# Substitutions in a helical minibinder against a Sulfurimonas porin family protein

A loop tyrosine is the only aromatic residue at this site on a porin family protein from Sulfurimonas. The rest of the site is largely aliphatic, with several acidic side chains. The starting design, a 76-residue minibinder, meets it with two helices.

Target sequence: MKKIALAVLLASGLMAADSGVYIGADIGNTAFDMKASALGVSAEEKDDGGSQTLKVGYYLDKNSRACISYQNINVDGGDAYHFGIGYDYLIGDNDIKPFVGGYVGYGSAEVDVYSELDISGVVFGAQAGVNYAINDNFSVEAGYRYIKSNMEDTINIIGVDVKLEVDPIKNWFVGVNYKF

Starting binder sequence: SSERVRIRKDLKFIRLLIKVVAMAIERLEKMDPGGEDRGEKAAMLIKARMLLRELRRMQRRLEREERREEREERRE

Structure prediction before any mutation:
């Protein structure tokens, strides 16, 4: 009974009016802080790069959507990305809807100078923006992501342990979504 | 050029490491350890100073590469 009830609930959600699968893409800029620590002291530096995000998700209704996403960050001197699961609430009944949401995922950054580094970990944060529905299937949006990060790695160089951390991750974006 | 931007970002990272290691050496030099810890402090200082020398060598190499890229851009 409980397994059948769960299956009916999931199918009903998939068949709800205004629901549907969507794909999305956005581009923007991601900024982040990098902190290095060694022998009890630390220093910090800021960096940034262009970003591209791909999303596959589902509108539960006109005001709710969930997705999986992958963001690539173009950092000269290294590579960075994060992927995860997000949920957005879109406010109102108009074609122009503000939205707020949350995100949890996993990120990774590498530095060309020390290729054995993999500064990685769990990330989580929030996003906000504005979505404009051009028609029933196609929308454009712009927004901002603020992501706290547990991304870290430690490298030993000539007997000295150096810890690298990336936190926070901030992203401005513009993009499009297509709902089937 | 994108090569000059890449070299500058590599330099930014190396300079961050130099900064933290230099600060660490300064802090270690000021510590007054007990007798048994004196050898441990000396070993840490040797390693930290060796690391700082390596990082400065890498910095100088990248700075030479940056100057080379500047010369190539000016010829255009």

All structures and binding effects described here are computed, and none has been measured. Each variant is built on the template, meaning the best design so far, and compared with it. Residues belong to the binder unless marked as the target's.

## Variant 1: p.Val20Ala/p.Arg27His

In helix 1, Val20 rests against target Ala36, Ser37, Ala38, Val41 and Ser42, while Arg27 hydrogen-bonds to the backbone of target Gly40. The predicted effect is strongly negative. No reliable binding arrangement emerges. Alanine may underfill the patch, or histidine may fall short of the backbone, but the pair cannot be separated.

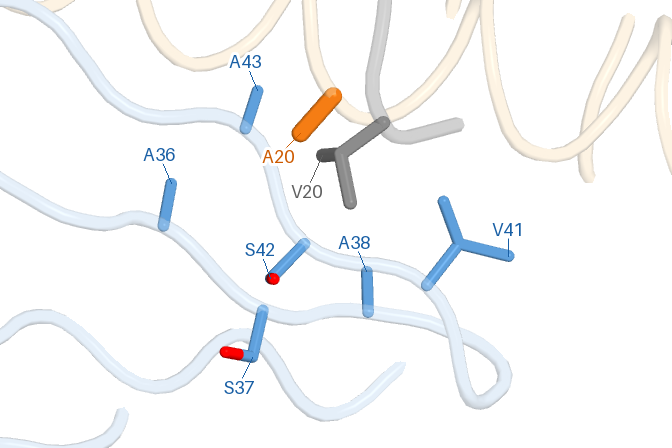
Position 20 in p.Val20Ala, with the old side chain gray, the new one orange, and target residues including Ala36, Ala38 and Val41 blue. Dashes in these pictures mark polar contacts in a single prediction; a bond that most other predictions lack is treated as absent in the text.

## Variant 2: p.Ala24Val/p.Lys47Glu

Ala24 in helix 1 touches target Leu39, and Lys47 in helix 2 touches target Gly159. This pair has a large negative predicted effect. The binder's placement becomes uncertain, so crowding by valine and a cost of reversing the charge are only possibilities.

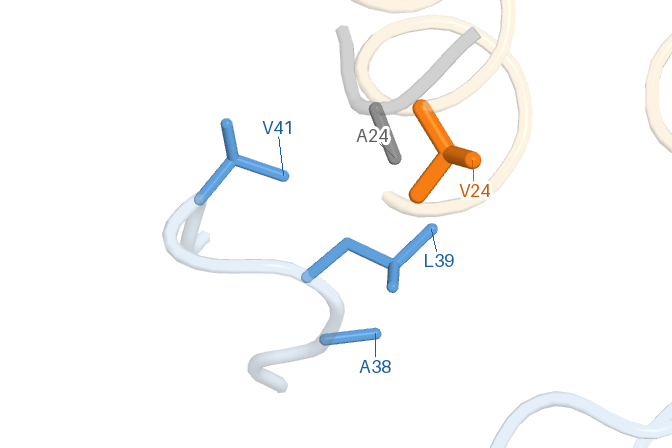
The p.Ala24Val substitution beside target Ala38, Leu39 and Val41.

## Variant 3: p.Val20Leu/p.Leu51Tyr

Val20 covers the patch around target Ala36, and Leu51 in helix 2 lies against target Ile157 and Val160. The prediction is strongly negative, with no trustworthy model of the complex. Both side chains grow, and either might hold the helices away from the target.

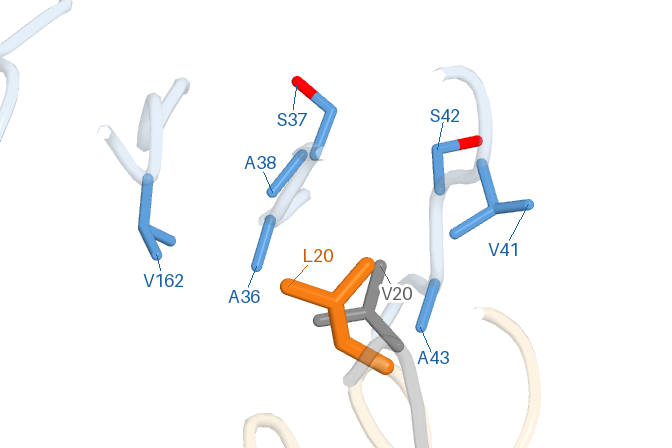
The p.Val20Leu substitution among target residues including Ala36, Val41 and Val162.

## Variant 4: p.Leu28Val

Leu28 in helix 1 only grazes target Leu39. Shortening it has a negative predicted effect. Valine makes no lasting target contact. So faint a lost contact explains little, and valine's lower helix propensity may contribute.

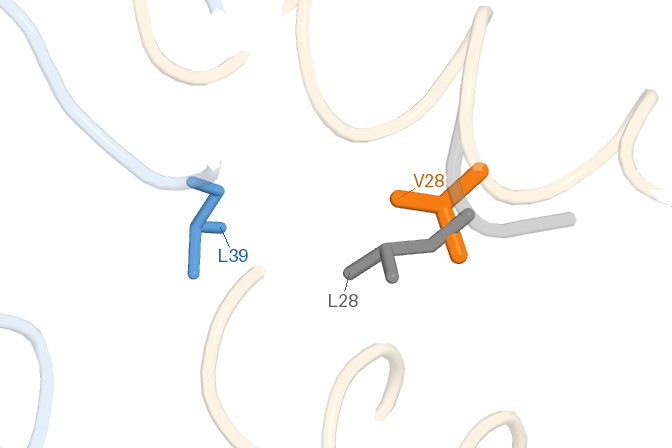
The p.Leu28Val substitution near target Leu39.

## Variant 5: p.Val5Ile

Val5, early in helix 1, leans on target Asp76. The predicted effect is neutral, and the starting design remains the template. Isoleucine has no persistent target partner, suggesting that the original nonpolar contact with an acid is worth little.

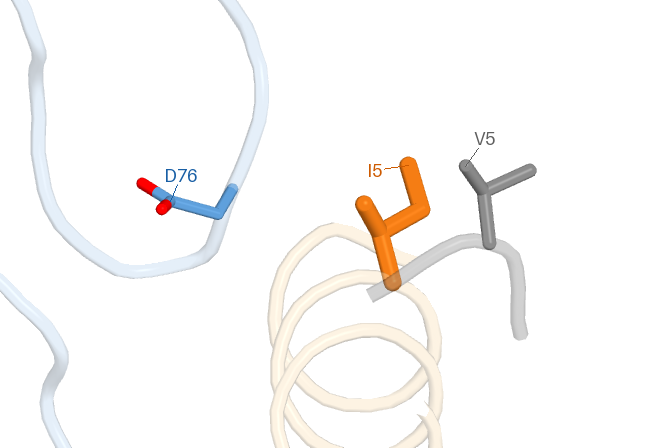
The p.Val5Ile substitution near target Asp76.

## Variant 6: p.Val5Arg/p.Leu51Ser

Val5 meets target Asp76, and Leu51 meets target Ile157 and Val160. Here the predicted effect is strongly positive, and both substitutions enter the template.

Arg5 forms a salt bridge with target Asp76. Ser51 keeps leucine's partners and adds a hydrogen bond to the backbone of target Ile157. Elsewhere, Leu55 now reaches target Ile157 and Phe13 reaches target Leu117. Charge pairing and closer seating around the small serine are both plausible causes, though neither substitution is isolated.

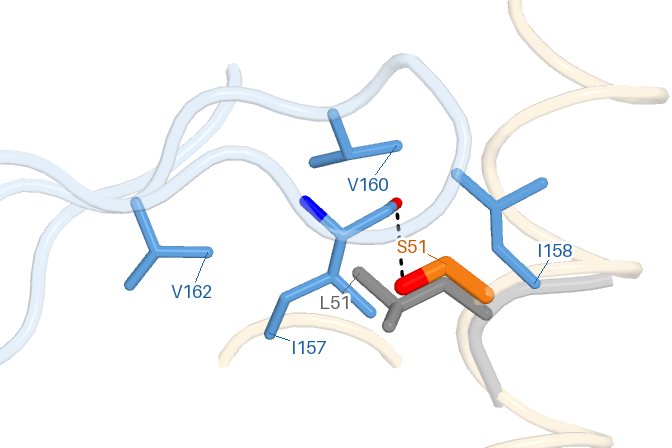
The p.Leu51Ser substitution with target Ile157, Ile158, Val160 and Val162.

## Variant 7: p.Arg6Ala

Arg6 in helix 1 brushes target Asp76 and Gly77. Trimming it is neutral in the prediction, so the template stands. Alanine rests against target Asp76, and the long charged side chain appears dispensable.

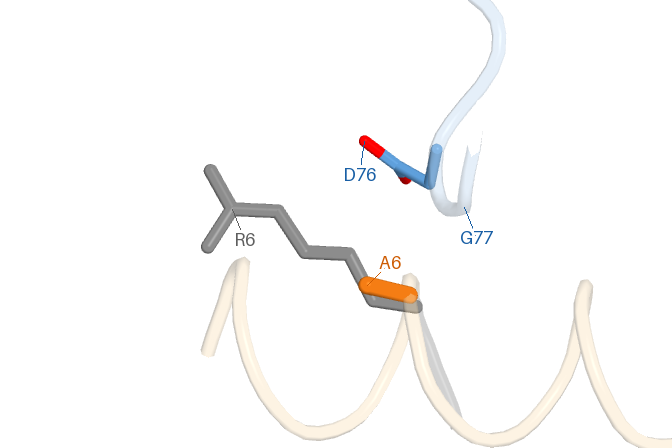
The p.Arg6Ala substitution beside target Asp76 and Gly77.

## Variant 8: p.Arg4Leu/p.Asp10Asn

In helix 1, Arg4 has no consistent target contact, while Asp10 touches target Val113 and lies near the like charge of target Asp112. The predicted effect is positive, and both are carried forward.

Asn10 keeps the contact with target Val113 without the negative charge, so relief of repulsion is a likely reason. Leu4 stays off the target, although an effect on the helix itself cannot be excluded.

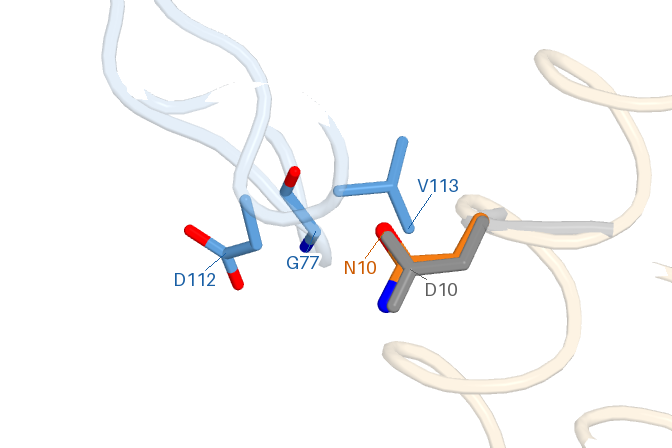
The p.Asp10Asn substitution with target Gly77, Asp112 and Val113.

## Variant 9: p.Lys12Met/p.Glu54Lys

Lys12 in helix 1 lies along target Glu45 and hydrogen-bonds to the backbone of target Lys46. Glu54 in helix 2 touches target Ile158. Together the substitutions give a negative predicted effect and are dropped.

Both new side chains keep their packing, but methionine loses the hydrogen bond. The cost could come from lacking a polar group at position 12 or from reversing the charge at 54.

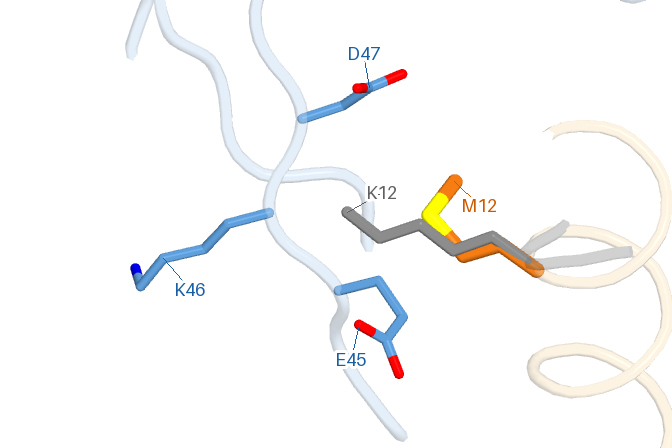
The p.Lys12Met substitution with target Glu45, Lys46 and Asp47.

## Variant 10: p.Val20Thr

Val20 spans target Ala36 to Ala38, along with target Val41 and Ser42. The predicted effect is neutral, and valine stays. Threonine keeps only the first stretch, but its valine-like shape probably fills the space well enough.

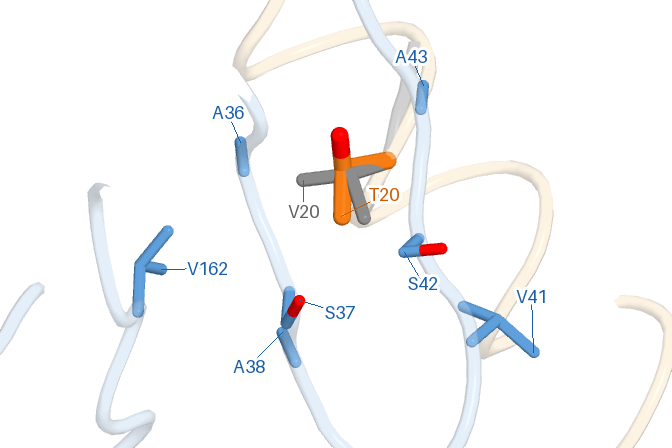
The p.Val20Thr substitution among target residues including Ala36, Ser37 and Ala38.

## Variant 11: p.Lys12Gln

Lys12 engages target Glu45 and the backbone of target Lys46. The prediction comes out neutral, leaving the template unchanged. Glutamine hydrogen-bonds to target Glu45 instead, while Lys9 loses its packing against target Asp47 and Ile14 against target Val113. The new bond may offset these losses.

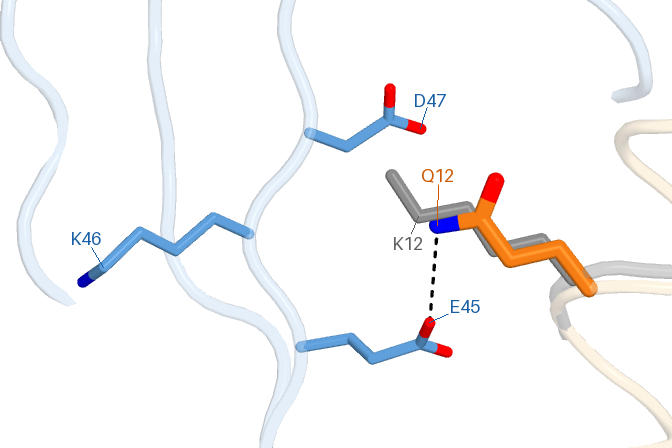
The p.Lys12Gln substitution with target Glu45, Lys46 and Asp47.

## Variant 12: p.Lys9Gly

Lys9 in helix 1 touches target Asp47 and Asp76, forms a salt bridge with the former, and hydrogen-bonds to the backbone of target Asp48. Removing its side chain has a positive predicted effect, and Gly9 joins the template.

Glycine only skims target Asp76 and Gly77. Lys12 now reaches target Asp47, while Arg6 loses a salt bridge with target Asp112. Lys12 may be taking over from a competing lysine, but the contacts do not fully explain the gain.

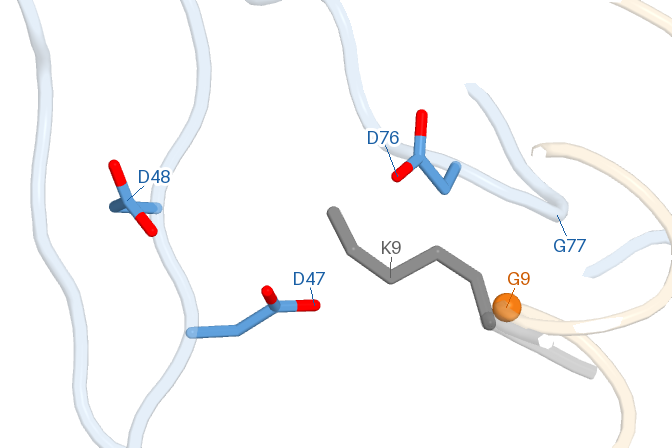
The p.Lys9Gly substitution with target Asp47, Asp48, Asp76 and Gly77.

## Variant 13: p.Arg6Ala/p.Leu16Phe

Arg6 lightly touches target Gly77 and Asp112. Leu16, midway along helix 1, covers target Met34, Ala36 and Ala43 to Glu45. The net predicted effect is neutral, and neither substitution is kept.

Ala6 grazes target Gly77, and Phe16 adds target Lys35, but Lys12 loses its hold on target Glu45, Lys46 and Asp47. The gain and losses may cancel.

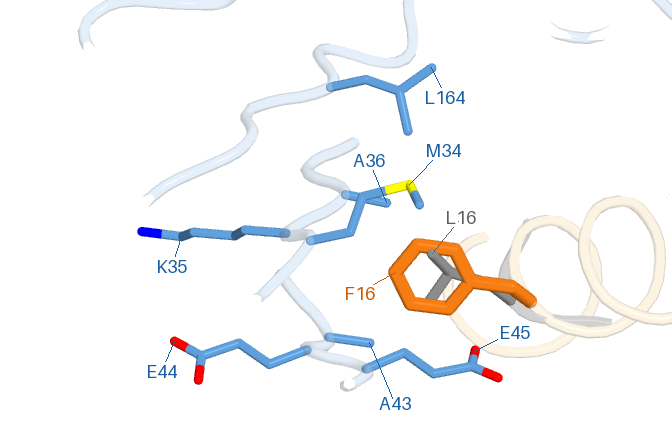
The p.Leu16Phe substitution among target residues including Met34, Lys35 and Glu45.

## Variant 14: p.Ser51Asn

Ser51 sits against target Ile157 and Val160 and hydrogen-bonds to the former's backbone. The predicted effect is negative, so serine stays. Asparagine preserves these interactions, but Leu55 parts from target Ile157, suggesting that the larger side chain keeps helix 2 from settling as closely.

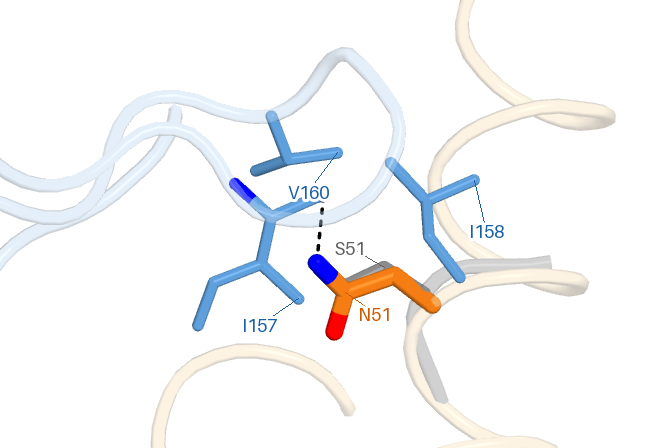
The p.Ser51Asn substitution with target Ile157, Ile158 and Val160.

## Variant 15: p.Leu16Phe

Leu16 lies across the strands bearing target Met34 and Glu45. On its own, this substitution is predicted to be neutral and is not adopted. The ring again reaches target Lys35, while Lys12 loses packing against target Asp47 and Val20 against target Ala38. The extra bulk seems to gain contact at its neighbours' expense.

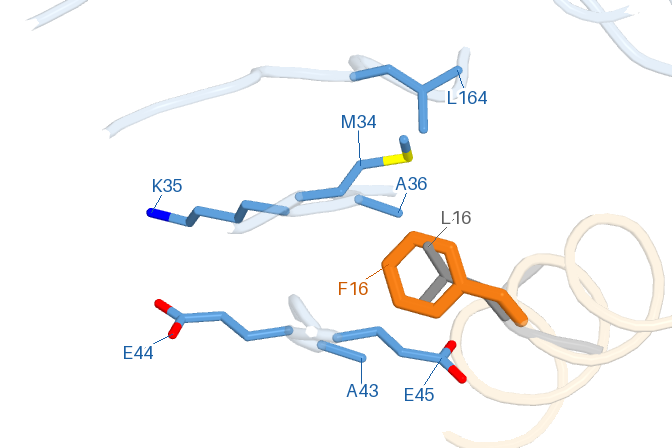
The p.Leu16Phe substitution with target residues including Lys35, Ala36 and Leu164.

## Variant 16: p.Lys19Arg

Lys19 in helix 1 rests on target Ala43. The predicted effect is neutral, and lysine remains. Arginine adds a salt bridge with target Glu45 and a hydrogen bond to the backbone of target Glu44. These may only repay the cost of desolvating and ordering the side chain.

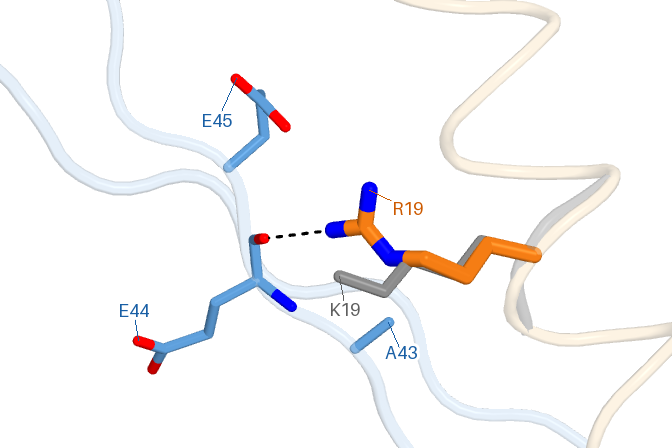
The p.Lys19Arg substitution with target Ala43, Glu44 and Glu45.

## The final design and what the target favors

The best design is variant 12, which carries p.Arg4Leu/p.Val5Arg/p.Lys9Gly/p.Asp10Asn/p.Leu51Ser. Its predicted effect relative to the start is strongly positive, and its interface is modelled with confidence.

Final binder sequence: SSELRRIRGNLKFIRLLIKVVAMAIERLEKMDPGGEDRGEKAAMLIKARMSLRELRRMQRRLEREERREEREERRE

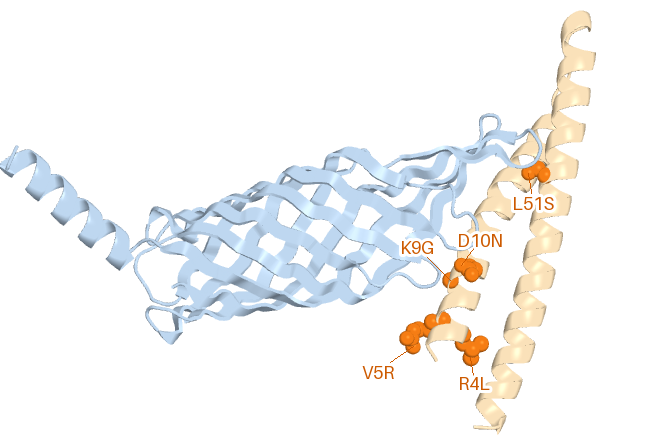
The final complex, with the target pale blue, the binder pale orange and side chains that differ from the start as orange spheres.

The predictions favor a nonpolar core along helix 1. Phe13, never varied, lies against target Tyr114, Met34 and nearby aliphatic residues, while Leu16 and Val20 cover the target's strands. Phenylalanine at 16 and threonine at 20 are tolerated without gain. On helix 2, serine is favored over asparagine at 51, where it bonds to the backbone of target Ile157 and appears to let Leu55 reach that residue too.

Near the target's acids, the favored design has Arg5 paired with target Asp76, Lys12 paired with target Asp47, and an uncharged Asn10 near target Asp112, although the gains involving positions 5 and 10 come from paired substitutions. Glycine is favored over lysine at 9.

The predictions argue against valine at 28, and against the pairs that resize Val20 while changing Arg27 or Leu51, combine Val24 with Glu47, or combine Met12 with Lys54. Extra contacts alone, as with Arg19, do not ensure stronger predicted binding.